# Reading a Toxin Surface: Replacements at a Minibinder Interface

The surface covered here is a mixed one. Two strands of the target supply a largely nonpolar floor, a helix borders one end, and loops add an exposed tryptophan, several charged side chains and open backbone groups. The target is a HicA family addiction module toxin from Chloroflexota; the binder is an 85-residue minibinder. Structures and outcomes alike were computed, not measured in the laboratory.

Target sequence: MTISGRELMKLLEADGWTREGRWTHGVFYHKHFPGERRPRSTVVPDKSSALPRSTLGAILSAKQTGLGSKWLRDLMNS

Starting binder sequence: SKEREENDIRFPFLVVNVVNMAGSEAKYSQEFIDLLKEIESLAKRGVVSKENVENAIKLFEKRGVAVTEESRKIVESIKEAAKKL

In silico complex, binder last:
């Protein structure tokens, strides 16, 4: 399964993630989850090329967004 | 430079790790301090853009990263380095 940073940014924004600034090589996002004291954060490279598997995995991981590969797979299959 | 570009690519990921750890018990870990020291080193060496360092400082203040005397001193050192970029 492949997706570009630019495509992932659109999906994150549709899921309610908010930009927290533009960096030299990516866009920083945050989202507040109910019951959590601080927002979750991630950064996405703003490129049209496919994200490396490790980068995509880190973004989806419990340590960052916590959205997981199923969330992305379901959206891309719809 | 190529070093500068490579560091600017990885720098936001270092910052994301720090701000996410600051919201958990990981903020008391040596890994947290080591990440802050890496960010400090990049800023002092001038091998990351001023814009990225300033964005990190804003996030560190907003998210309360300076939770111990050691982390506070490192964040202040990063702020001093940013003035010289």
């Amino acid at each position: 399964m492949t997706i570009s940073g630019r495509e992932l940014m659109k999906l994150l924004e549709a899921d309610g993630w908010t930009r927290e600034g533009r960096w030299t090589h990516g866009v920083f996002y945050h989202k507040h989850f109910p019951g959590e004291r601080r927002p979750r954060s991630t950064v996405v490279p703003d490129k049209s090329s496919a994200l490396p598997r490790s980068t995509l995995g880190a973004i989806l991981s419990a340590k960052q967004t916590g959205l997981g590969s199923k969330w992305l797979r379901d959206l891309m299959n719809s | 430079s190529k070093e500068r570009e490579e560091n600017d690519i990885r720098f936001p990921f270092l910052v994301v790790n720090v701000v996410n750890m600051a919201g958990s018990e990981a903020k008391y870990s040596q890994e947290f301090i080591d990440l802050l020291k890496e960010i400090e080193s990049l800023a002092k060496r001038g091998v990351v853009s001023k814009e990225n360092v300033e964005n990190a400082i804003k996030l560190f203040e907003k998210r309360g990263v300076a939770v111990t005397e050691e982390s506070r001193k490192i964040v202040e050192s990063i702020k001093e380095a940013a003035k010289k970029l």

On the target, Phe28 and Val43 lay in the strands, Thr55, Ala58 and Ile59 in the helix, and Trp23 in a loop. Glu20 gave the loops a negative charge, while Arg38 and Lys63 were positive. The binder met this surface mainly with helices 1 and 3. Helix 1 laid Phe11, Pro12, Phe13, Val15 and Val16 along the nonpolar ground, with Asn20 bonding at its far end. Helix 3 brought Asn52, Asn55 and Leu59 to the Trp23 region, and Lys62 and Arg63 to Glu20.

Each mutant below was built on the best design so far and took its place only if predicted to be better.

## Glu5 to Pro and Ala56 to His

Two replacements came together. Binder Glu5, in helix 1, made only slight contact with target His25; binder Ala56, in helix 3, grazed Trp23. Predicted annotation for the pair: affinity-reducing. The mutant was not kept. Pro5 had no lasting contact, whereas His56 packed against Trp23 and Phe28. Elsewhere, Ile9 left His25, Val15 left Trp23, and Asn52 lost its bond to the Thr24 backbone. The larger residue at 56 may have gained its contacts at its neighbors' expense, but the pair does not show which replacement did the harm.

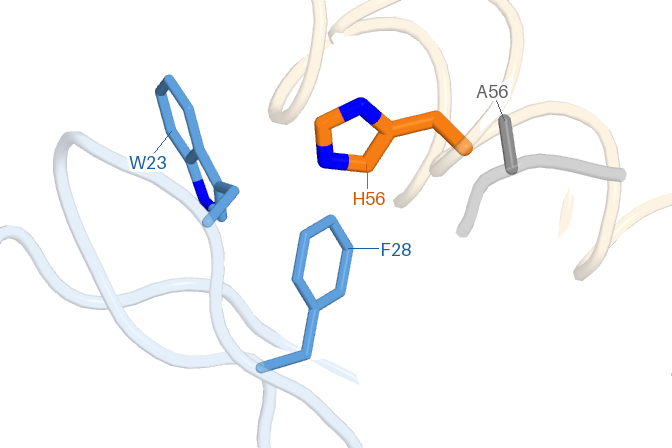
Close-up of Ala56 to His, with the old side chain gray, the new one orange, and target residues Trp23 and Phe28 blue. Here and below, any dashes link polar atoms that lie close in one sampled model; the text follows the consensus of the predictions, so the two can differ.

## Ala56 to Tyr

This replacement tested position 56 alone, again starting from an alanine that just brushed target Trp23. Ala56 to Tyr probably impaired binding, and the predicted loss was large. The best design so far stayed unchanged. The model did not settle on a reliable placement for Tyr56, so no new contacts can be read from it. A likely reason is size: tyrosine is far bulkier than alanine, and this part of helix 3 sat close to the target.

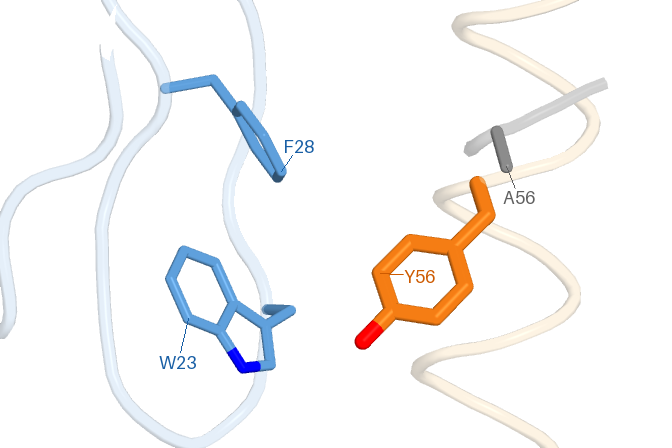
Close-up of Ala56 to Tyr, with target residues Trp23 and Phe28.

## Arg63 to Lys

Binder Arg63, in helix 3, did several jobs. Its side chain formed a salt bridge with target Glu20, hydrogen-bonded to Ser41 and packed against Pro39, while its backbone bonded to Arg38. Swapped into the best design so far, the Lys63 replacement was predicted to impair binding to the target, and it was dropped. Lys63 kept the salt bridge and the backbone bond but lost Ser41 and Pro39. Bonds from Ala22 to Arg38 and from Asn55 to the Arg22 backbone also disappeared. Lysine keeps the charge but has fewer hydrogen-bonding groups than arginine, which probably explains part of the loss.

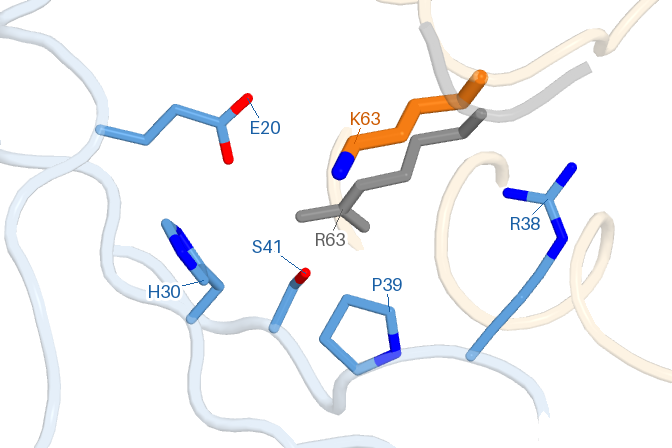
Close-up of Arg63 to Lys, with target residues Glu20, His30, Arg38, Pro39 and Ser41.

## Val16 to Ala and Lys27 to Arg

Binder Val16, in helix 1, packed against target Phe28, Thr42, Val43 and Gln64. Lys27, in a binder loop, had no steady partner. Per the model, the two replacements together probably boosted affinity for the target, by a clear margin. Both were carried forward. Ala16 kept only the Phe28 contact, and Arg27 still had no steady partner. The contact list, shorter than before, does not explain the gain. A smaller side chain at 16 may have eased a tight fit, but the credit cannot be divided between the two replacements.

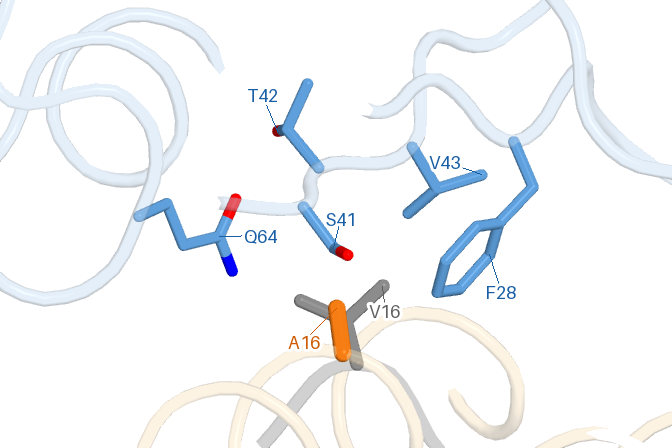
Close-up of Val16 to Ala, with target residues Phe28, Ser41, Thr42, Val43 and Gln64.

## Asn55 to Ile

Binder Asn55, in helix 3, packed against target Trp23, and its side chain hydrogen-bonded to the backbone of Arg22. In the Ile55 mutant, the binder's modelled hold on the target was much weaker, and the replacement was rejected. Ile55 still packed against Trp23 but lost the Arg22 bond. Arg63 also left Pro39, and binder Arg27 came near the like-charged Arg37. The simplest inference is that a nonpolar side chain could not replace asparagine's hydrogen bond.

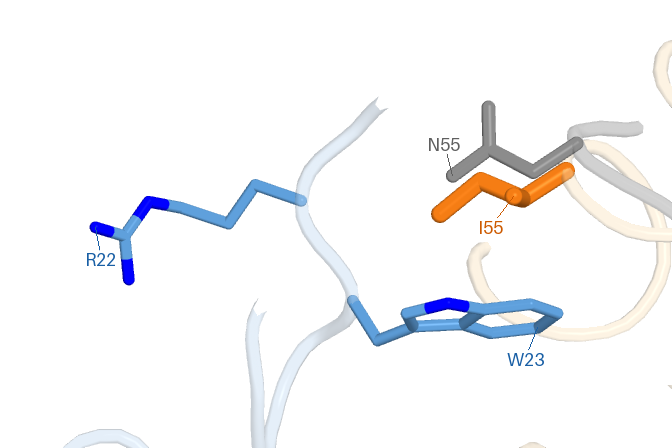
Close-up of Asn55 to Ile, with target residues Arg22 and Trp23.

## Ala16 to Glu and Ala56 to Pro

Both positions held alanine. In helix 1, Ala16 packed against target Phe28; in helix 3, Ala56 made marginal contact with Trp23. For the double mutant, the predicted binding affinity declined sharply, and neither replacement was retained. No trustworthy placement emerged for either new residue. A charged glutamate is a poor match for nonpolar Phe28, which may have contributed, but the share belonging to Pro56 is unknown.

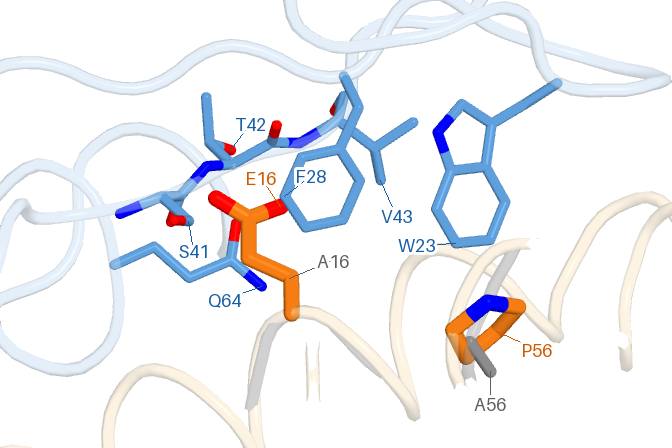
Close-up of Ala16 to Glu and Ala56 to Pro, laid onto the earlier design's pose, with target residues Trp23, Phe28, Ser41, Thr42, Val43 and Gln64.

## Asn20 to Ile and Leu59 to Arg

Binder Asn20, in helix 1, packed against target Ser41, and its side chain bonded to the backbones of Ser41 and Lys63. Leu59, in helix 3, packed against Glu20, Trp23 and Phe28. Predicted annotation for the pair: strongly affinity-reducing. The best design so far remained in place. Neither new side chain could be positioned with confidence. Isoleucine cannot make asparagine's side-chain bonds, and arginine brings charge to a largely nonpolar site; either change, or both, could have been responsible.

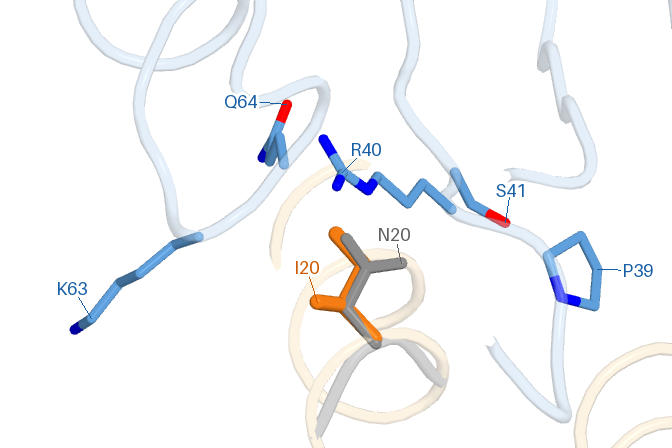
Close-up of Asn20 to Ile, laid onto the earlier design's pose, with target residues Pro39, Arg40, Ser41, Lys63 and Gln64.

## Arg63 to Ile

Arg63 still joined target Glu20, Ser41 and Pro39 through its side chain and Arg38 through its backbone. The Ile63 replacement probably impaired binding, with a large predicted loss, and was discarded. Only the backbone bond to Arg38 survived. Asp8 gained packing against His25, but Leu59 lost Glu20, and Arg27 neared the like-charged Arg37. Isoleucine has neither the charge to pair with Glu20 nor a polar group for Ser41, a likely reason for the decline.

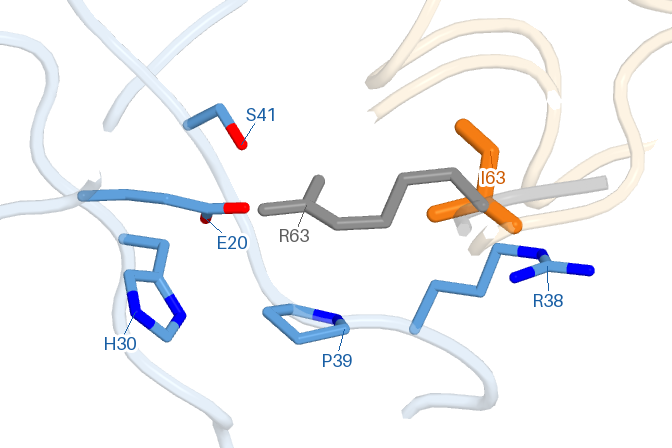
Close-up of Arg63 to Ile, with target residues Glu20, His30, Arg38, Pro39 and Ser41.

## Phe13 to Trp and Asn55 to Trp

Binder Phe13, in helix 1, packed against target Val43, Pro45 and Thr55. Asn55, in helix 3, touched Trp23 and bonded to the Arg22 backbone. Swapped into the best design so far, the two tryptophans were predicted to impair binding severely, and they went no further. Trp13 reached Ala58, Ile59 and Gln64 but left Pro45. Trp55 packed against Phe28 and lost both earlier contacts. Val15 left Trp23, and Asn52 lost its bonds to Thr24. The missing Asn55 hydrogen bond may have mattered; the effect of Trp13 alone remains unknown.

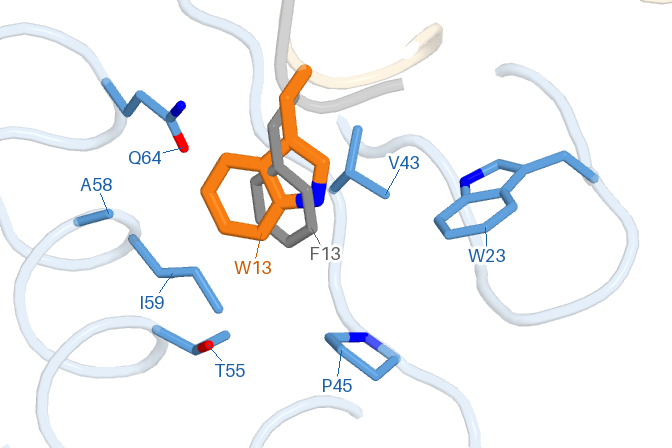
Close-up of Phe13 to Trp, with target residues Trp23, Val43, Pro45, Thr55, Ala58, Ile59 and Gln64.

## Ile9 to Leu and Leu59 to His

Binder Ile9, in helix 1, packed against target His25, while Leu59, in helix 3, covered Glu20, Trp23 and Phe28. Per the model, this pair probably lowered affinity for the target by a large amount, so the mutant was abandoned. Both new residues kept their predecessors' packing partners. Asn52 gained packing against Trp23 but lost its hydrogen bonds to Thr24. Histidine is more polar than leucine and may suit the nonpolar contacts less well, though the pair leaves this unproven.

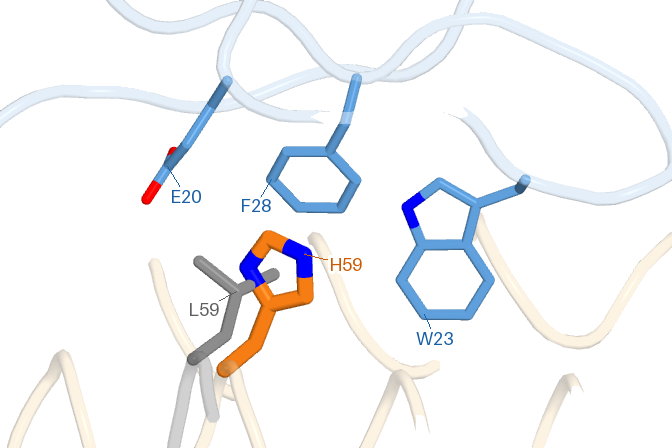
Close-up of Leu59 to His, with target residues Glu20, Trp23 and Phe28.

## Pro12 to Arg

Binder Pro12, in helix 1, packed against target Trp23 and Val43. In the Arg12 mutant, the binder's predicted hold on the target was far weaker, and proline was kept. The model gave no dependable position for Arg12. A plausible reason is that arginine's positive charge found no suitable partner beside the nonpolar Val43.

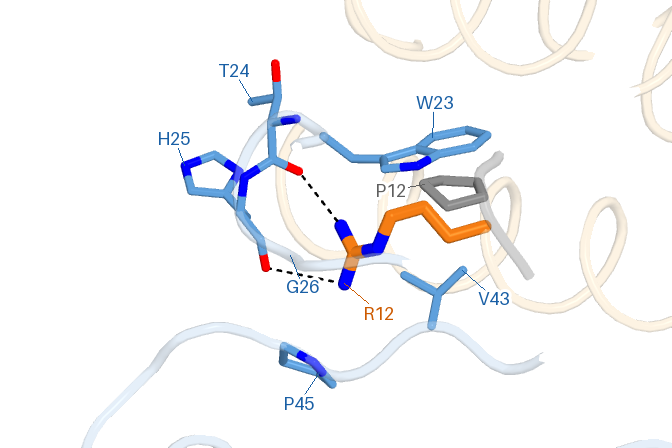
Close-up of Pro12 to Arg, with target residues Trp23, Thr24, His25, Gly26, Val43 and Pro45.

## Asn20 to His and Ala22 to Gly

Both residues sat toward the end of helix 1. Asn20 bonded to the backbones of target Ser41 and Lys63 and packed against Ser41; Ala22 used its own backbone to bond to Arg38. For this double mutant, the predicted binding affinity declined greatly, and both replacements were left behind. Neither His20 nor Gly22 was placed reliably. Glycine makes a helix more flexible and histidine is bulkier than asparagine, so either could have disturbed this end, but the two effects cannot be separated.

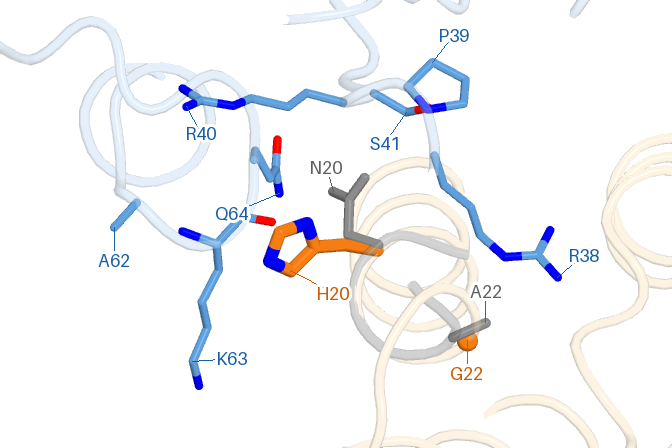
Close-up of Asn20 to His and Ala22 to Gly, with target residues Arg38, Pro39, Arg40, Ser41, Ala62, Lys63 and Gln64.

## Val15 to Ala

Binder Val15, in helix 1, packed against target Trp23. Predicted annotation for Val15 to Ala: affinity-enhancing, by a clear margin. Ala15 joined Ala16 and Arg27 in the best design so far. It still packed against Trp23, and Ala56 now did so too. In exchange, Asn52 lost its hydrogen bonds to Thr24, and Leu59 lost Glu20. The smaller side chain may have let the helices settle better around the tryptophan, although the mixed contact changes do not prove it.

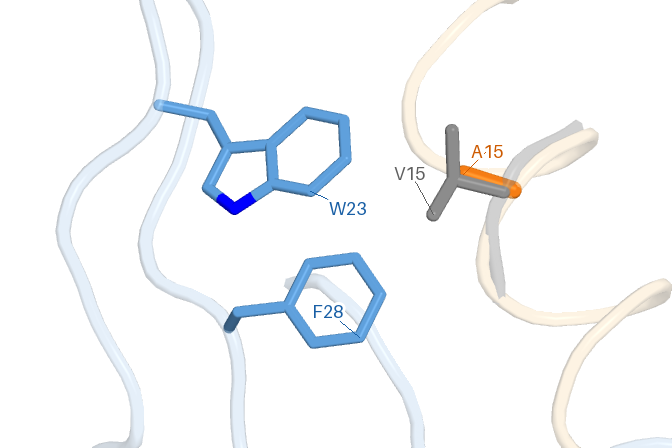
Close-up of Val15 to Ala, with target residues Trp23 and Phe28.

## Arg27 to Gln

Binder Arg27, in a loop, now lay near target Arg37, a pairing of like charges. The Gln27 replacement probably made no real difference to binding, and Arg27 was retained. Gln27 had no steady contact, and the Ala22 backbone bond to Arg38 was lost. Removing the charge clash might have been expected to help; perhaps the loop was too loosely engaged for it to matter.

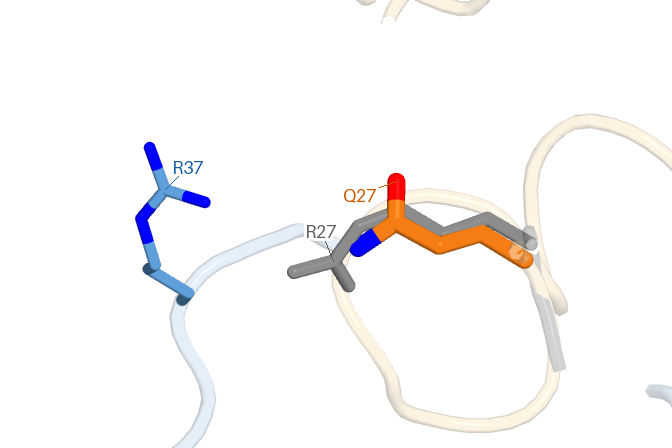
Close-up of Arg27 to Gln, with target residue Arg37.

## Asn55 to Asp

In the best design so far, binder Asn55 packed against target Trp23, without its earlier bond to Arg22. Swapped in there, Asp55 was predicted to impair binding to the target, and asparagine stayed. Asp55 kept the Trp23 contact and added hydrogen bonds to Thr24 and its backbone, while Ile9 lost His25. These contacts do not explain the decline, since the new residue seemed to gain more than it lost.

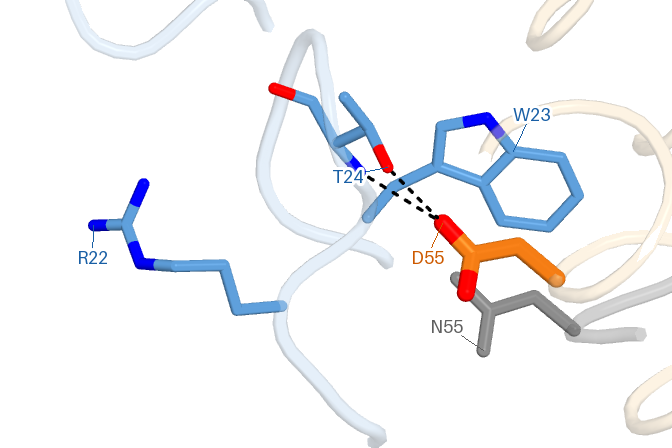
Close-up of Asn55 to Asp, with target residues Arg22, Trp23 and Thr24.

## Pro12 to Met

Binder Pro12 again packed against target Trp23 and Val43. Per the model, Met12 probably boosted affinity for the target, and by a large margin. It was carried forward with Ala15, Ala16 and Arg27. Met12 kept both partners and added Gly26. Nearby, Glu5 and Asp8 packed against His25, and Asp8 also hydrogen-bonded to it, while Ile9 left His25 and Ala15 left Trp23. Methionine's long, flexible, nonpolar side chain probably suited this patch better than compact proline.

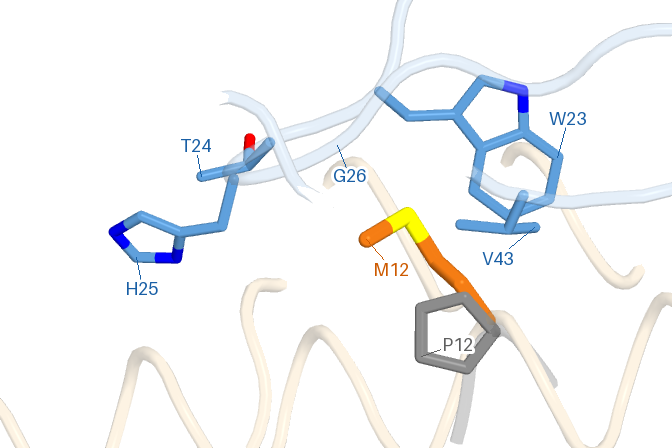
Close-up of Pro12 to Met, with target residues Trp23, Thr24, His25, Gly26 and Val43.

## Asn20 to Tyr

Binder Asn20 held the backbones of target Ser41 and Lys63 by side-chain hydrogen bonds and packed against Ser41. In the Tyr20 mutant, the binder's modelled hold on the target was essentially unchanged, so asparagine was kept. Tyr20 packed against Lys63 instead. Met12 gained Val27 and Phe28, but Ala16 lost Thr42, Asn17 lost its bond to Gln64, and Glu31 lost its salt bridge with Lys63. The new packing may have offset the lost polar contacts.

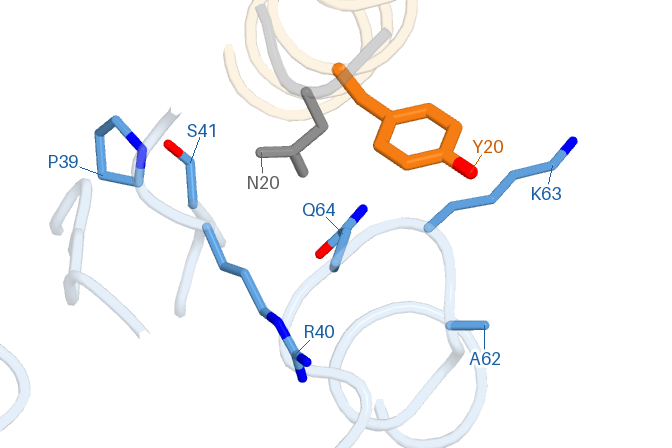
Close-up of Asn20 to Tyr, with target residues Pro39, Arg40, Ser41, Ala62, Lys63 and Gln64.

## Phe13 to Leu

Binder Phe13 now packed against target Pro45, Thr55, Ala58, Ile59 and Gln64, with a backbone bond to Gln64. For the Leu13 mutant, the predicted binding affinity held steady, and phenylalanine remained. Leu13 kept Thr55, Ala58 and the backbone bond, and touched Val43. Met12 gained Phe28, and Arg63 gained a bond to the Pro39 backbone; Glu51 lost Trp23, and Asn55 lost its bond to Arg22. Both side chains are nonpolar, which probably explains why the exchange was tolerated.

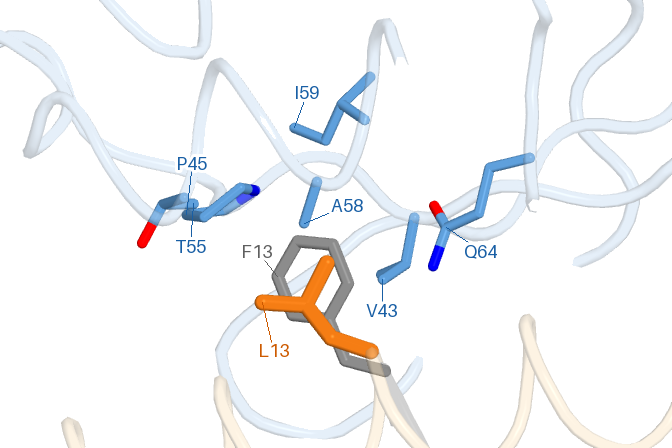
Close-up of Phe13 to Leu, with target residues Val43, Pro45, Thr55, Ala58, Ile59 and Gln64.

## The best design overall

The best design overall carried Met12, Ala15, Ala16 and Arg27, and was predicted to bind far more strongly than the starting design. Whether it binds in reality is unknown.

Final binder sequence: SKEREENDIRFMFLAANVVNMAGSEARYSQEFIDLLKEIESLAKRGVVSKENVENAIKLFEKRGVAVTEESRKIVESIKEAAKKL

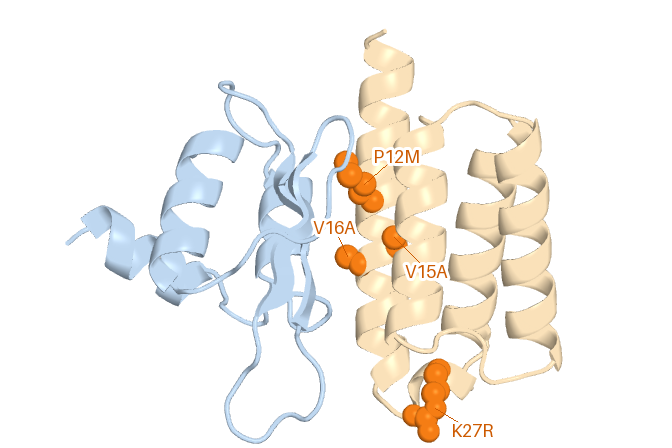
The whole final complex, with the target pale blue, the binder pale orange, and the side chains that differ from the start shown as orange spheres.

## What this target wants from a binder

The predictions favored a helix 1 that met the nonpolar ground with side chains of carefully chosen size. At position 12, facing target Trp23, Gly26 and Val43, long and nonpolar methionine was preferred to proline, and charged arginine did badly. Position 13, near Pro45 and the target's helix, accepted phenylalanine or leucine. Alanine was favored at 15 and appeared to suit 16, though its test there was shared with the change at 27.

Helix 3 needed more specific chemistry. Position 63 favored arginine, which joined Glu20, Ser41 and Pro39; lysine cost less than isoleucine. Position 55 favored asparagine over both isoleucine and aspartate, so polarity alone was not enough. Position 56 was best left as small alanine, since tyrosine did badly there. Leucine was the safest choice at 59: arginine and histidine were tried only in failing pairs.

At position 20, asparagine and tyrosine were predicted to serve about equally well, while isoleucine and histidine failed only in company with other changes. Position 27 mattered little between arginine and glutamine.

The predictions therefore advise against placing charge at position 12, bulk at 56, or a nonpolar residue at 63 or 55. They also counsel caution with glutamate at 16 and tryptophan at 13, whose separate effects were never resolved.